The surface that this nanobody covers on its target, a cupin from Chloropicon, has three parts. A short helical stretch presents mostly hydrophobic side chains, a set of strands mixes nonpolar and charged ones, and neighbouring loops supply backbone groups and a tryptophan. Everything said here about structures and binding outcomes comes from computational prediction, with nothing measured.

The target sequence, possibly one domain of the protein, is: MPPLEKQTFGQGDVKDFPKAQVVTNIHSNFRISKLTVQPGWKWSECIKPLAGTDSCQVAHCGVVTEGSMCVKMEDGTEQTFNAGDSFYIPPGHDGWVVGDTPMVGYEFATRSENVWNTDKKE

The starting nanobody is: EVQLVESGGGLVQAGESLRLSCAASGSTDLIYEIGWYRQPPGKQREGVAAIFLGYLEKYAESVKGRFAISKANAKNTVYLQMNSLRPEDTAVYYCKVIQKGKNYWGQGTQVTVSS

Here is the predicted structure of the unmutated complex.
């Protein structure tokens, strides 16, 4: 049985990207990450040059606590997530901060949730 | 610019465990992906486990629940813990990094699992 744990989000495991910061805490089998994403951020502009893929190929599950994020899937499906919304975003998407307020969100995963499909491009 | 050195491969019996290490040196900022791929004998190289954007993990279906990827932030070292090894896990295991849109590969380490 995992012990009772607490970890305040801080600067220990911080990753900086263009117009975005990710801070990650690990509890037993779970990963919880705080994302702070600035106005003007768009995956296809800020992360795509780093990734080398046409769209984000990783799934996301979480909540938005401040600001808004719009997500567009490769099939044209589009959804805007606002503070108070939870989300699941499958692979194959672009996304961008809506308006001039930073988006703050938290993503949750078990450490083995995402699975490669070895027969498809990644 | 980033350089990758794998270690930890070897010959083990089915059901045993191994831990692979990948040390990344040089410039390590703006890493999109760091993880492990493998090439089984006579097959294409395939993804095994990786960390994306420093927080998102991905696993091959065949290793889910048996393998675990982890990262020691202070050392820029990524580990692959491989438990309950099977003969079909036999492969050359490669460390891979995508940094600033470029792919970097280690030279590979052989893992052989005998029945």
């Amino acid at each position: 049985m995992p012990p009772l744990e607490k970890q305040t989000f801080g600067q220990g495991d911080v990753k900086d990207f263009p117009k975005a910061q990710v801070v990650t805490n690990i509890h037993s089998n779970f990963r919880i990450s705080k994302l702070t994403v600035q106005p003007g951020w768009k995956w296809s502009e800020c992360i795509k040059p780093l990734a080398g893929t046409d769209s984000c190929q990783v799934a996301h599950c979480g909540v938005v606590t401040e600001g808004s994020m719009c997500v567009k899937m490769e099939d044209g499906t589009e959804q805007t997530f606002n503070a108070g919304d939870s989300f699941y975003i499958p692979p194959g998407h672009d996304g961008w901060v809506v308006g001039d307020t930073p988006m703050v969100g938290y993503e949750f995963a078990t450490r083995s949730e995402n699975v490669w499909n070895t027969d498809k491009k990644e | 610019e980033v350089q990758l050195v794998e270690s930890g491969g070897g010959l083990v019996q089915a059901g045993e465990s191994l831990r692979l290490s990948c040390a990344a040196s040089g410039s390590t900022d703006l890493i999109y992906e760091i993880g492990w791929y493998r090439q089984p004998p006579g097959k294409q190289r395939e993804g095994v486990a990786a960390i994306f954007l420093g927080y998102l993990e991905k696993y091959a279906e065949s290793v889910k629940g048996r393998f675990a990827i982890s990262k020691a932030n202070a050392k820029n070292t990524v580990y692959l813990q491989m438990n309950s090894l099977r003969p079909e896990d036999t492969a050359v295991y490669y460390c891979k990094v995508i940094q600033k849109g470029k792919n970097y590969w280690g030279q590979g380490t052989q893992v052989t699992v005998s029945s």

Numbering is sequential along each chain and follows no antibody scheme. At the outset, binder L30 and Y32 in CDR1 rest on the target helix, while G101 in CDR3 makes backbone hydrogen bonds to target P49 and L50. CDR2 spans the strands and loops: binder E57 forms salt bridges with target R31 and R111, and the backbone of binder Y59 pairs with that of target N114 and W116. Each round modifies the best design so far, called the current lead.

Round 1 makes the substitution Y32F in CDR1, where the tyrosine lies against target I47, L50 and A51. Benchmarked against the starting design, the variant ranks lower for predicted binding and is set aside. The phenylalanine keeps the same neighbours, although binder K58 loses its hydrogen bond to the backbone of target Q57. The missing hydroxyl may help seat the ring or the loop, but the local contacts do not explain the loss.

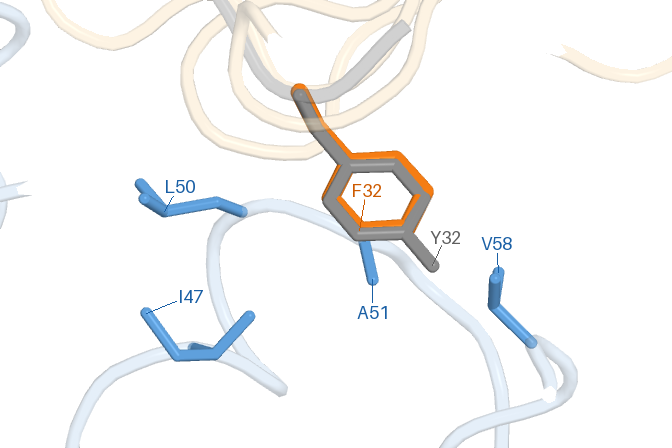
Y32F near target I47, L50, A51 and V58, with the old side chain in gray, the new one in orange and target residues in blue. Each close-up shows one of several predicted models, with close polar atoms joined by dashes; the description keeps to bonds found in a majority of the models.

Round 2 combines F52I and K58Q in CDR2 with K100Y in CDR3. Binder F52 rests on target V58 and W116, and binder K100 grazes P49 and L50. Binder K58 lies along target N114, V115 and W116, hydrogen bonds to the Q57 backbone and pairs with E122. With these substitutions in place, predicted binding is stronger than for the current lead, and all three are carried forward.

I52 retains only target V58, Q58 just brushes V58 and W116, and Y100 settles against L50. Less bulk at position 52 or better cover of the hydrophobic helix could outweigh the lost salt bridge, but this round cannot apportion credit.

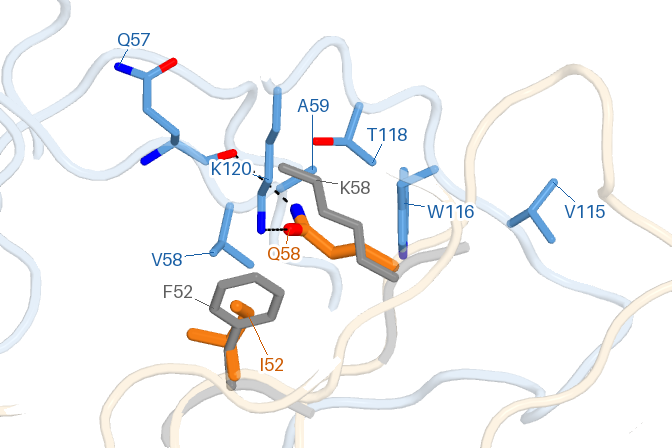
K58Q and F52I beside target Q57, V58, V115 and W116.

Round 3 tries Y32Q, putting a flexible amide where the ring covers target I47, L50 and A51. The substitution is predicted to disfavor complex formation strongly, and the tyrosine stays. No reliable bound arrangement emerges, so new contacts cannot be assigned. A polar side chain is probably a poor replacement for a broad ring on this nonpolar patch.

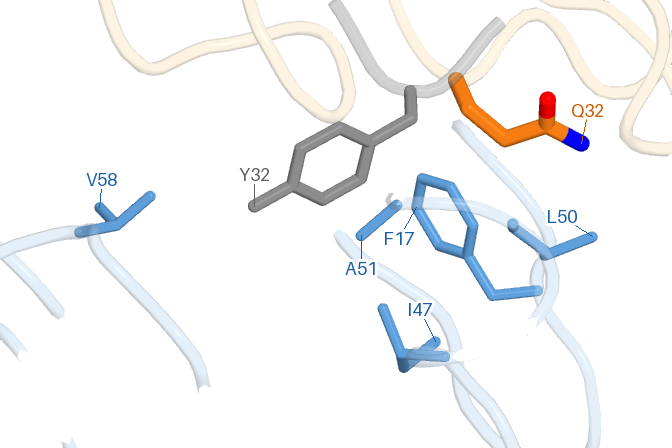
Y32Q with target F17, I47, L50 and A51.

Round 4 replaces the same helix-facing tyrosine with a long, positively charged residue, Y32R. This is expected to make the nanobody a far looser binder than the current lead, and it is dropped. The model cannot place the variant with confidence. Plausibly, the arginine would have to shed water against hydrophobic residues that offer no countercharge.

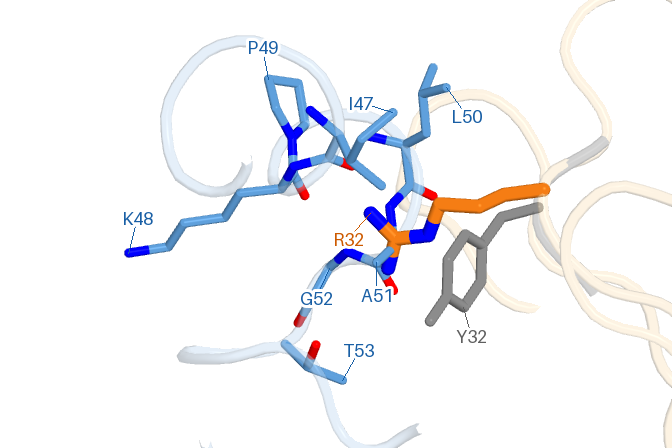
Y32R, overlaid on the earlier design's pose, near target I47, K48, L50 and A51.

Round 5 introduces I98V in CDR3, trimming a methyl group from a side chain that touches target A51. Under I98V, computed binding is essentially unaffected, and the lead keeps isoleucine. Valine still reaches A51, suggesting that the extra carbon adds little. Elsewhere, binder Y59 loses contact with target S112 at no evident cost.

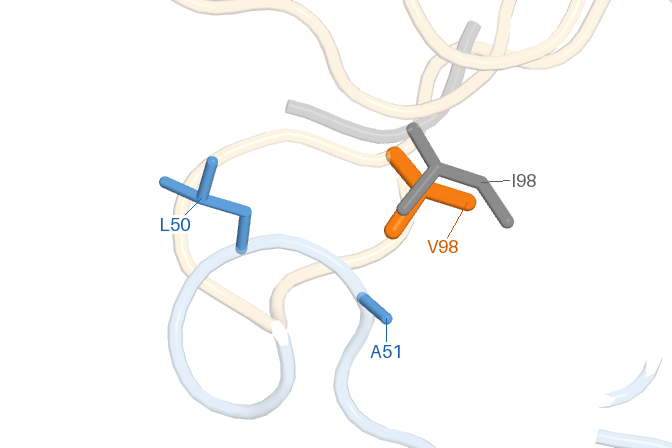
I98V next to target L50 and A51.

Round 6 examines E33G, which removes a CDR1 side chain that has no persistent contact with the target. Modelled binding is diminished by it, so E33 remains. Glycine makes no steady contact either, leaving the result unexplained by the interface. Its added flexibility may unsettle the loop that presents binder Y32.

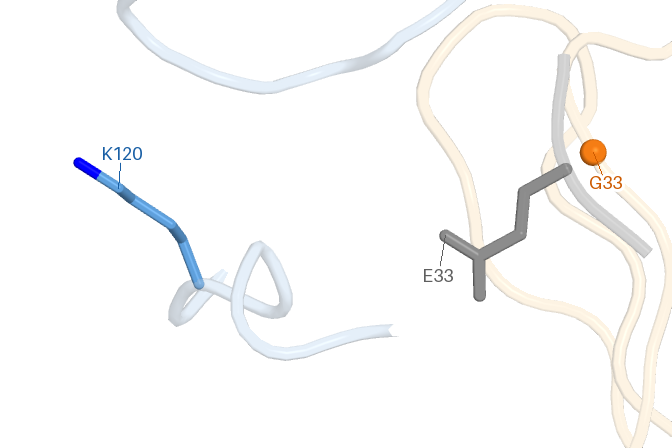
E33G shown with target K120.

Round 7 makes Q99H in CDR3, where the glutamine only skims target L50. Set against the current lead, the variant ranks higher for predicted binding, and H99 is adopted. The histidine touches L50 just as lightly, and binder Y59 loses its contact with target S112. Neither accounts for the gain, which might come from an effect on the shape of CDR3.

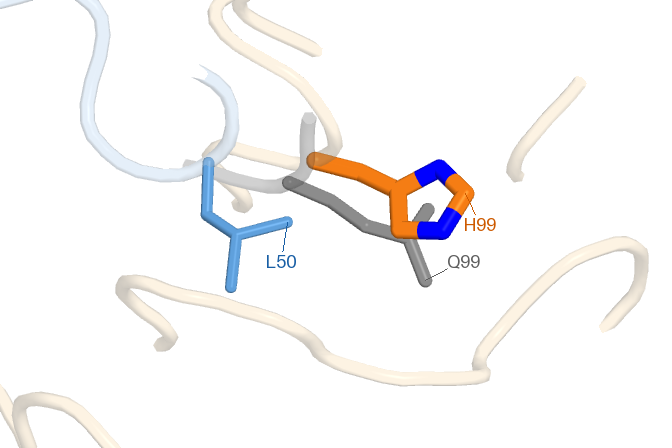
Q99H beside target L50.

Round 8 tests I52K, placing a charge where the CDR2 isoleucine leans on target V58. With I52K in place, predicted binding is about the same as for the current lead, which retains I52. The lysine makes only glancing contact with target V58 and W116. Close packing here seems dispensable, and a flexible chain may be able to turn its charge toward solvent.

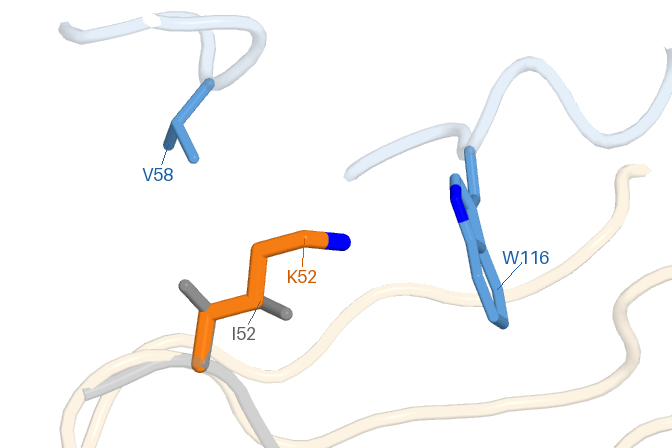
I52K near target V58 and W116.

Round 9 brings Q58F to CDR2, where the glutamine by now rests against target W116. In the model, this likely leaves complex formation unaffected, and Q58 stays. The phenylalanine spreads over target V58, N114 and W116. Its wider nonpolar contact may merely offset the loss of a well-hydrated amide, so touching more residues is no guarantee of a better design.

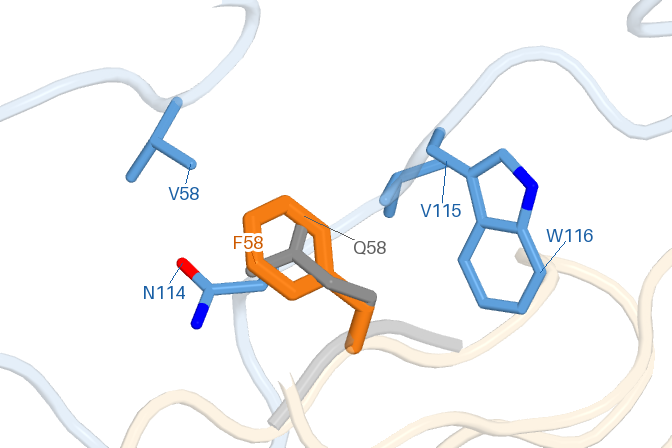
Q58F among target V58, N114, V115 and W116.

Round 10 applies K96G at the base of CDR3, where the lysine has only marginal contact with target K120 and E122. The substitution is predicted to make a much looser binder than the current lead and is not kept. The variant has no dependable docked position. Such light contacts hardly explain so large a loss; the lysine may also support CDR3, or glycine may weaken the strand leading into it.

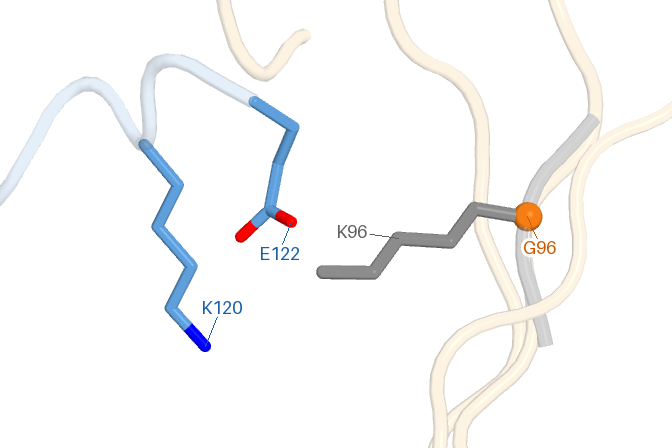
K96G, superimposed on the earlier design's pose, with target K120 and E122.

Round 11 makes L56R in CDR2, where the leucine sits against target V58. Under L56R, predicted binding is better, and the variant becomes the current lead. The arginine preserves the V58 contact, forms a salt bridge with target E107, and hydrogen bonds to H60, N114 and the backbone of A59. Binder Y37 also gains contact with target E122, and binder Y55 recovers a hydrogen bond to E107 seen in the starting design.

Arginine probably suits this site because its hydrocarbon stem does the work of leucine while its charged tip reaches polar partners that leucine cannot use.

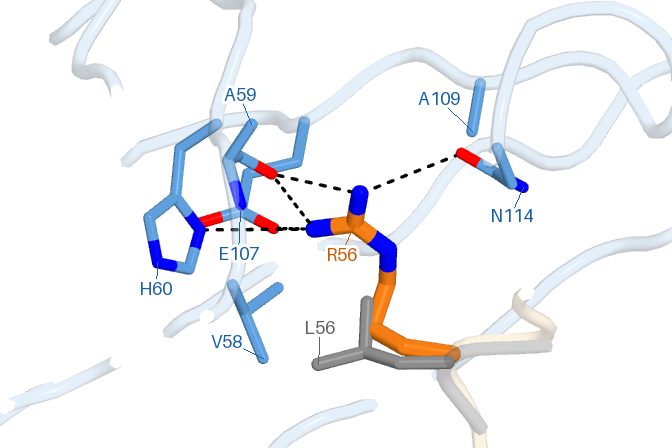
L56R with target V58, A59, H60, E107 and N114.

Round 12 examines Y32R, Y55P and Y59K together. Binder Y32 covers the target helix, Y55 touches target V22 and S33 and bonds to E107, and Y59 lies on target R111 while pairing with the N114 and W116 backbone. Computed binding is greatly diminished by the combination, which is discarded. No trustworthy complex is obtained. Y32R is already damaging alone, so the cost of the two CDR2 substitutions is unknown, although proline could distort that loop.

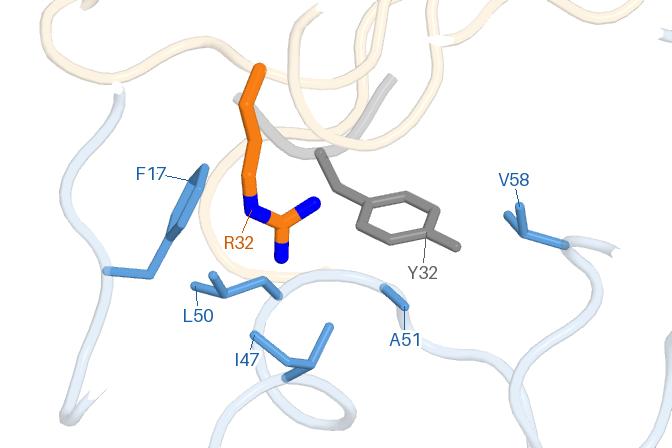
Y32R, placed on the earlier design's pose, near target F17, I47, L50 and A51.

Round 13 tries Y32L, offering target I47, L50 and A51 a branched aliphatic group in place of the ring. Compared with the current lead, the variant ranks far lower for predicted binding and is dropped. Its position on the target is uncertain. Hydrophobicity alone appears insufficient, which points to the reach and flat shape of tyrosine.

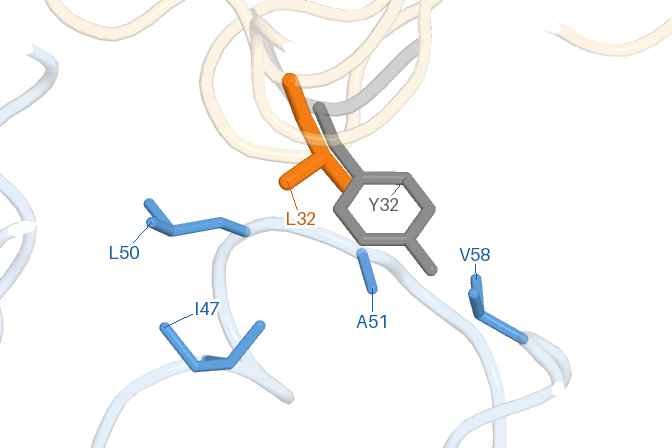
Y32L beside target I47, L50, A51 and V58.

Round 14 introduces A50Y in CDR2, where the alanine's methyl group meets target W116. With A50Y in place, binding is expected to be much weaker than for the current lead, so alanine stays. The prediction settles on no convincing complex. A likely reason is that tyrosine fills the space the target's tryptophan occupies beside binder Y37 and A50.

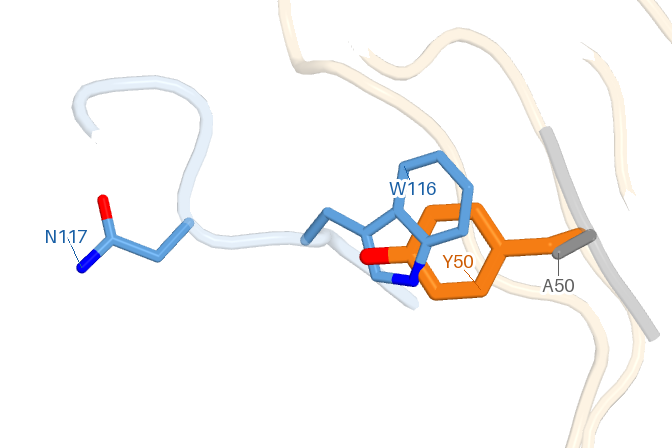
A50Y, overlaid on the earlier design's pose, with target W116 and N117.

Round 15 combines Y32F, L53F and Y100H, one in each CDR. Beforehand, binder Y32 touches target I47, L50 and A51, L53 touches F17, and Y100 touches L50. The set is predicted to disfavor complex formation heavily, and none of it is kept.

F32 loses target I47, F53 reaches both F17 and I47, and H100 stays on L50. Farther away, binder Y37 leaves target E122, and the hydrogen bonds from binder R56 to H60 and from binder Y59 to the W116 backbone disappear. This suggests a shift across the interface, though no single substitution can be blamed for it.

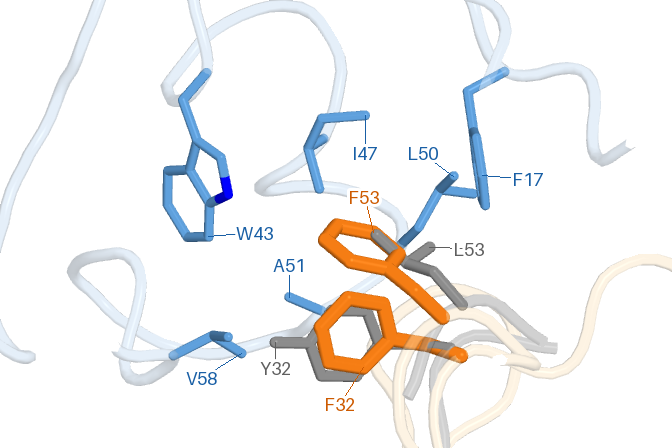
Y32F and L53F among target F17, W43, I47, L50 and A51.

Round 16 makes I52F, restoring the starting residue where isoleucine contacts target V58. Relative to the current lead, this gives a far looser binder in the prediction, and I52 is retained. The ring regains target W116, but binder Y37 and K96 lose their contact and salt bridge, respectively, with target E122, and binder K64 loses V115. Since lysine is tolerated here, rigid bulk is the probable problem. That supports a contribution from F52I in round 2, although the surrounding sequence now differs.

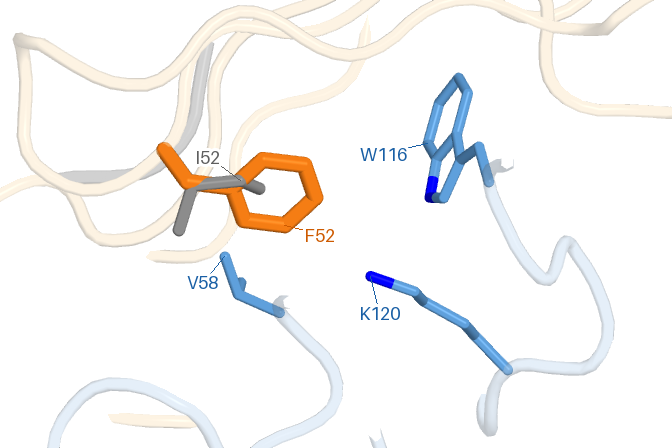
I52F near target V58, W116 and K120.

Round 17 tests Y32N, exchanging the ring on target I47, L50 and A51 for a short amide. Under Y32N, modelled binding is far worse, and the lead is unchanged. The bound geometry is too uncertain to read. Like glutamine, asparagine presumably lacks the size and nonpolar face to cover the helix.

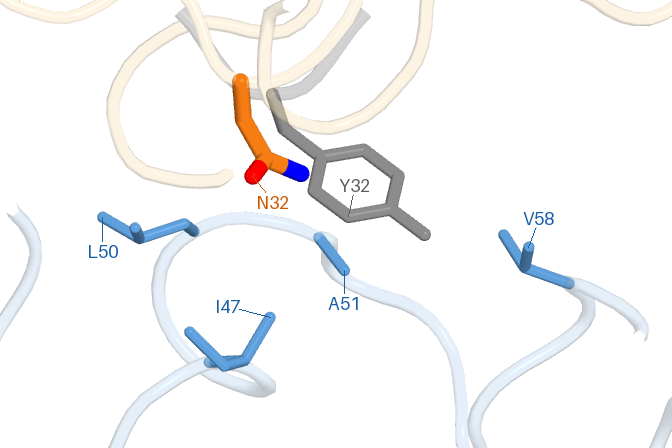
Y32N, superimposed on the earlier design's pose, beside target I47, L50, A51 and V58.

The best design overall is the lead from round 11, carrying F52I, L56R, K58Q, Q99H and K100Y. It ranks far above the start for predicted binding, and its interface is modelled with confidence.

Its sequence is: EVQLVESGGGLVQAGESLRLSCAASGSTDLIYEIGWYRQPPGKQREGVAAIILGYREQYAESVKGRFAISKANAKNTVYLQMNSLRPEDTAVYYCKVIHYGKNYWGQGTQVTVSS

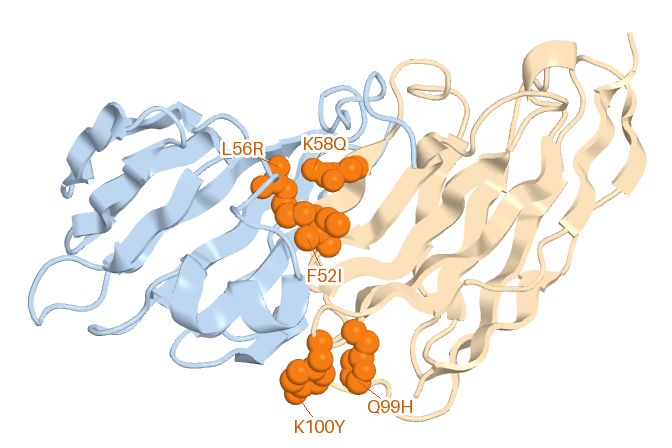
The whole final complex, with the target in pale blue, the binder in pale orange and the side chains that differ from the start as orange spheres.

On the target helix around I47, L50 and A51, the predictions favor tyrosine at binder position 32. Phenylalanine falls short, and leucine, glutamine, asparagine and arginine fare much worse. Binder L30, Y100, the G101 backbone and either isoleucine or valine at 98 complete the cover. Histidine is preferred to glutamine at 99, for reasons the contacts do not reveal.

Across the strands and loops, the predictions favor arginine at binder position 56, able to lie on target V58 and reach E107. Near target W116 they favor leaving room, with a small residue at binder 50 and isoleucine or lysine at 52, while 58 accepts glutamine or phenylalanine. Binder Y55, the acidic E57 facing target R31 and R111, and the Y59 backbone also carry the modelled interface, though none is tested alone.

The substitutions to avoid, on this evidence, are replacements for binder Y32, aromatic rings at 50 or 52, and glycine at 33 or 96. Binder E33 and K96 are worth keeping despite their limited contact when tested, and in the final model K96 forms a salt bridge with target E122.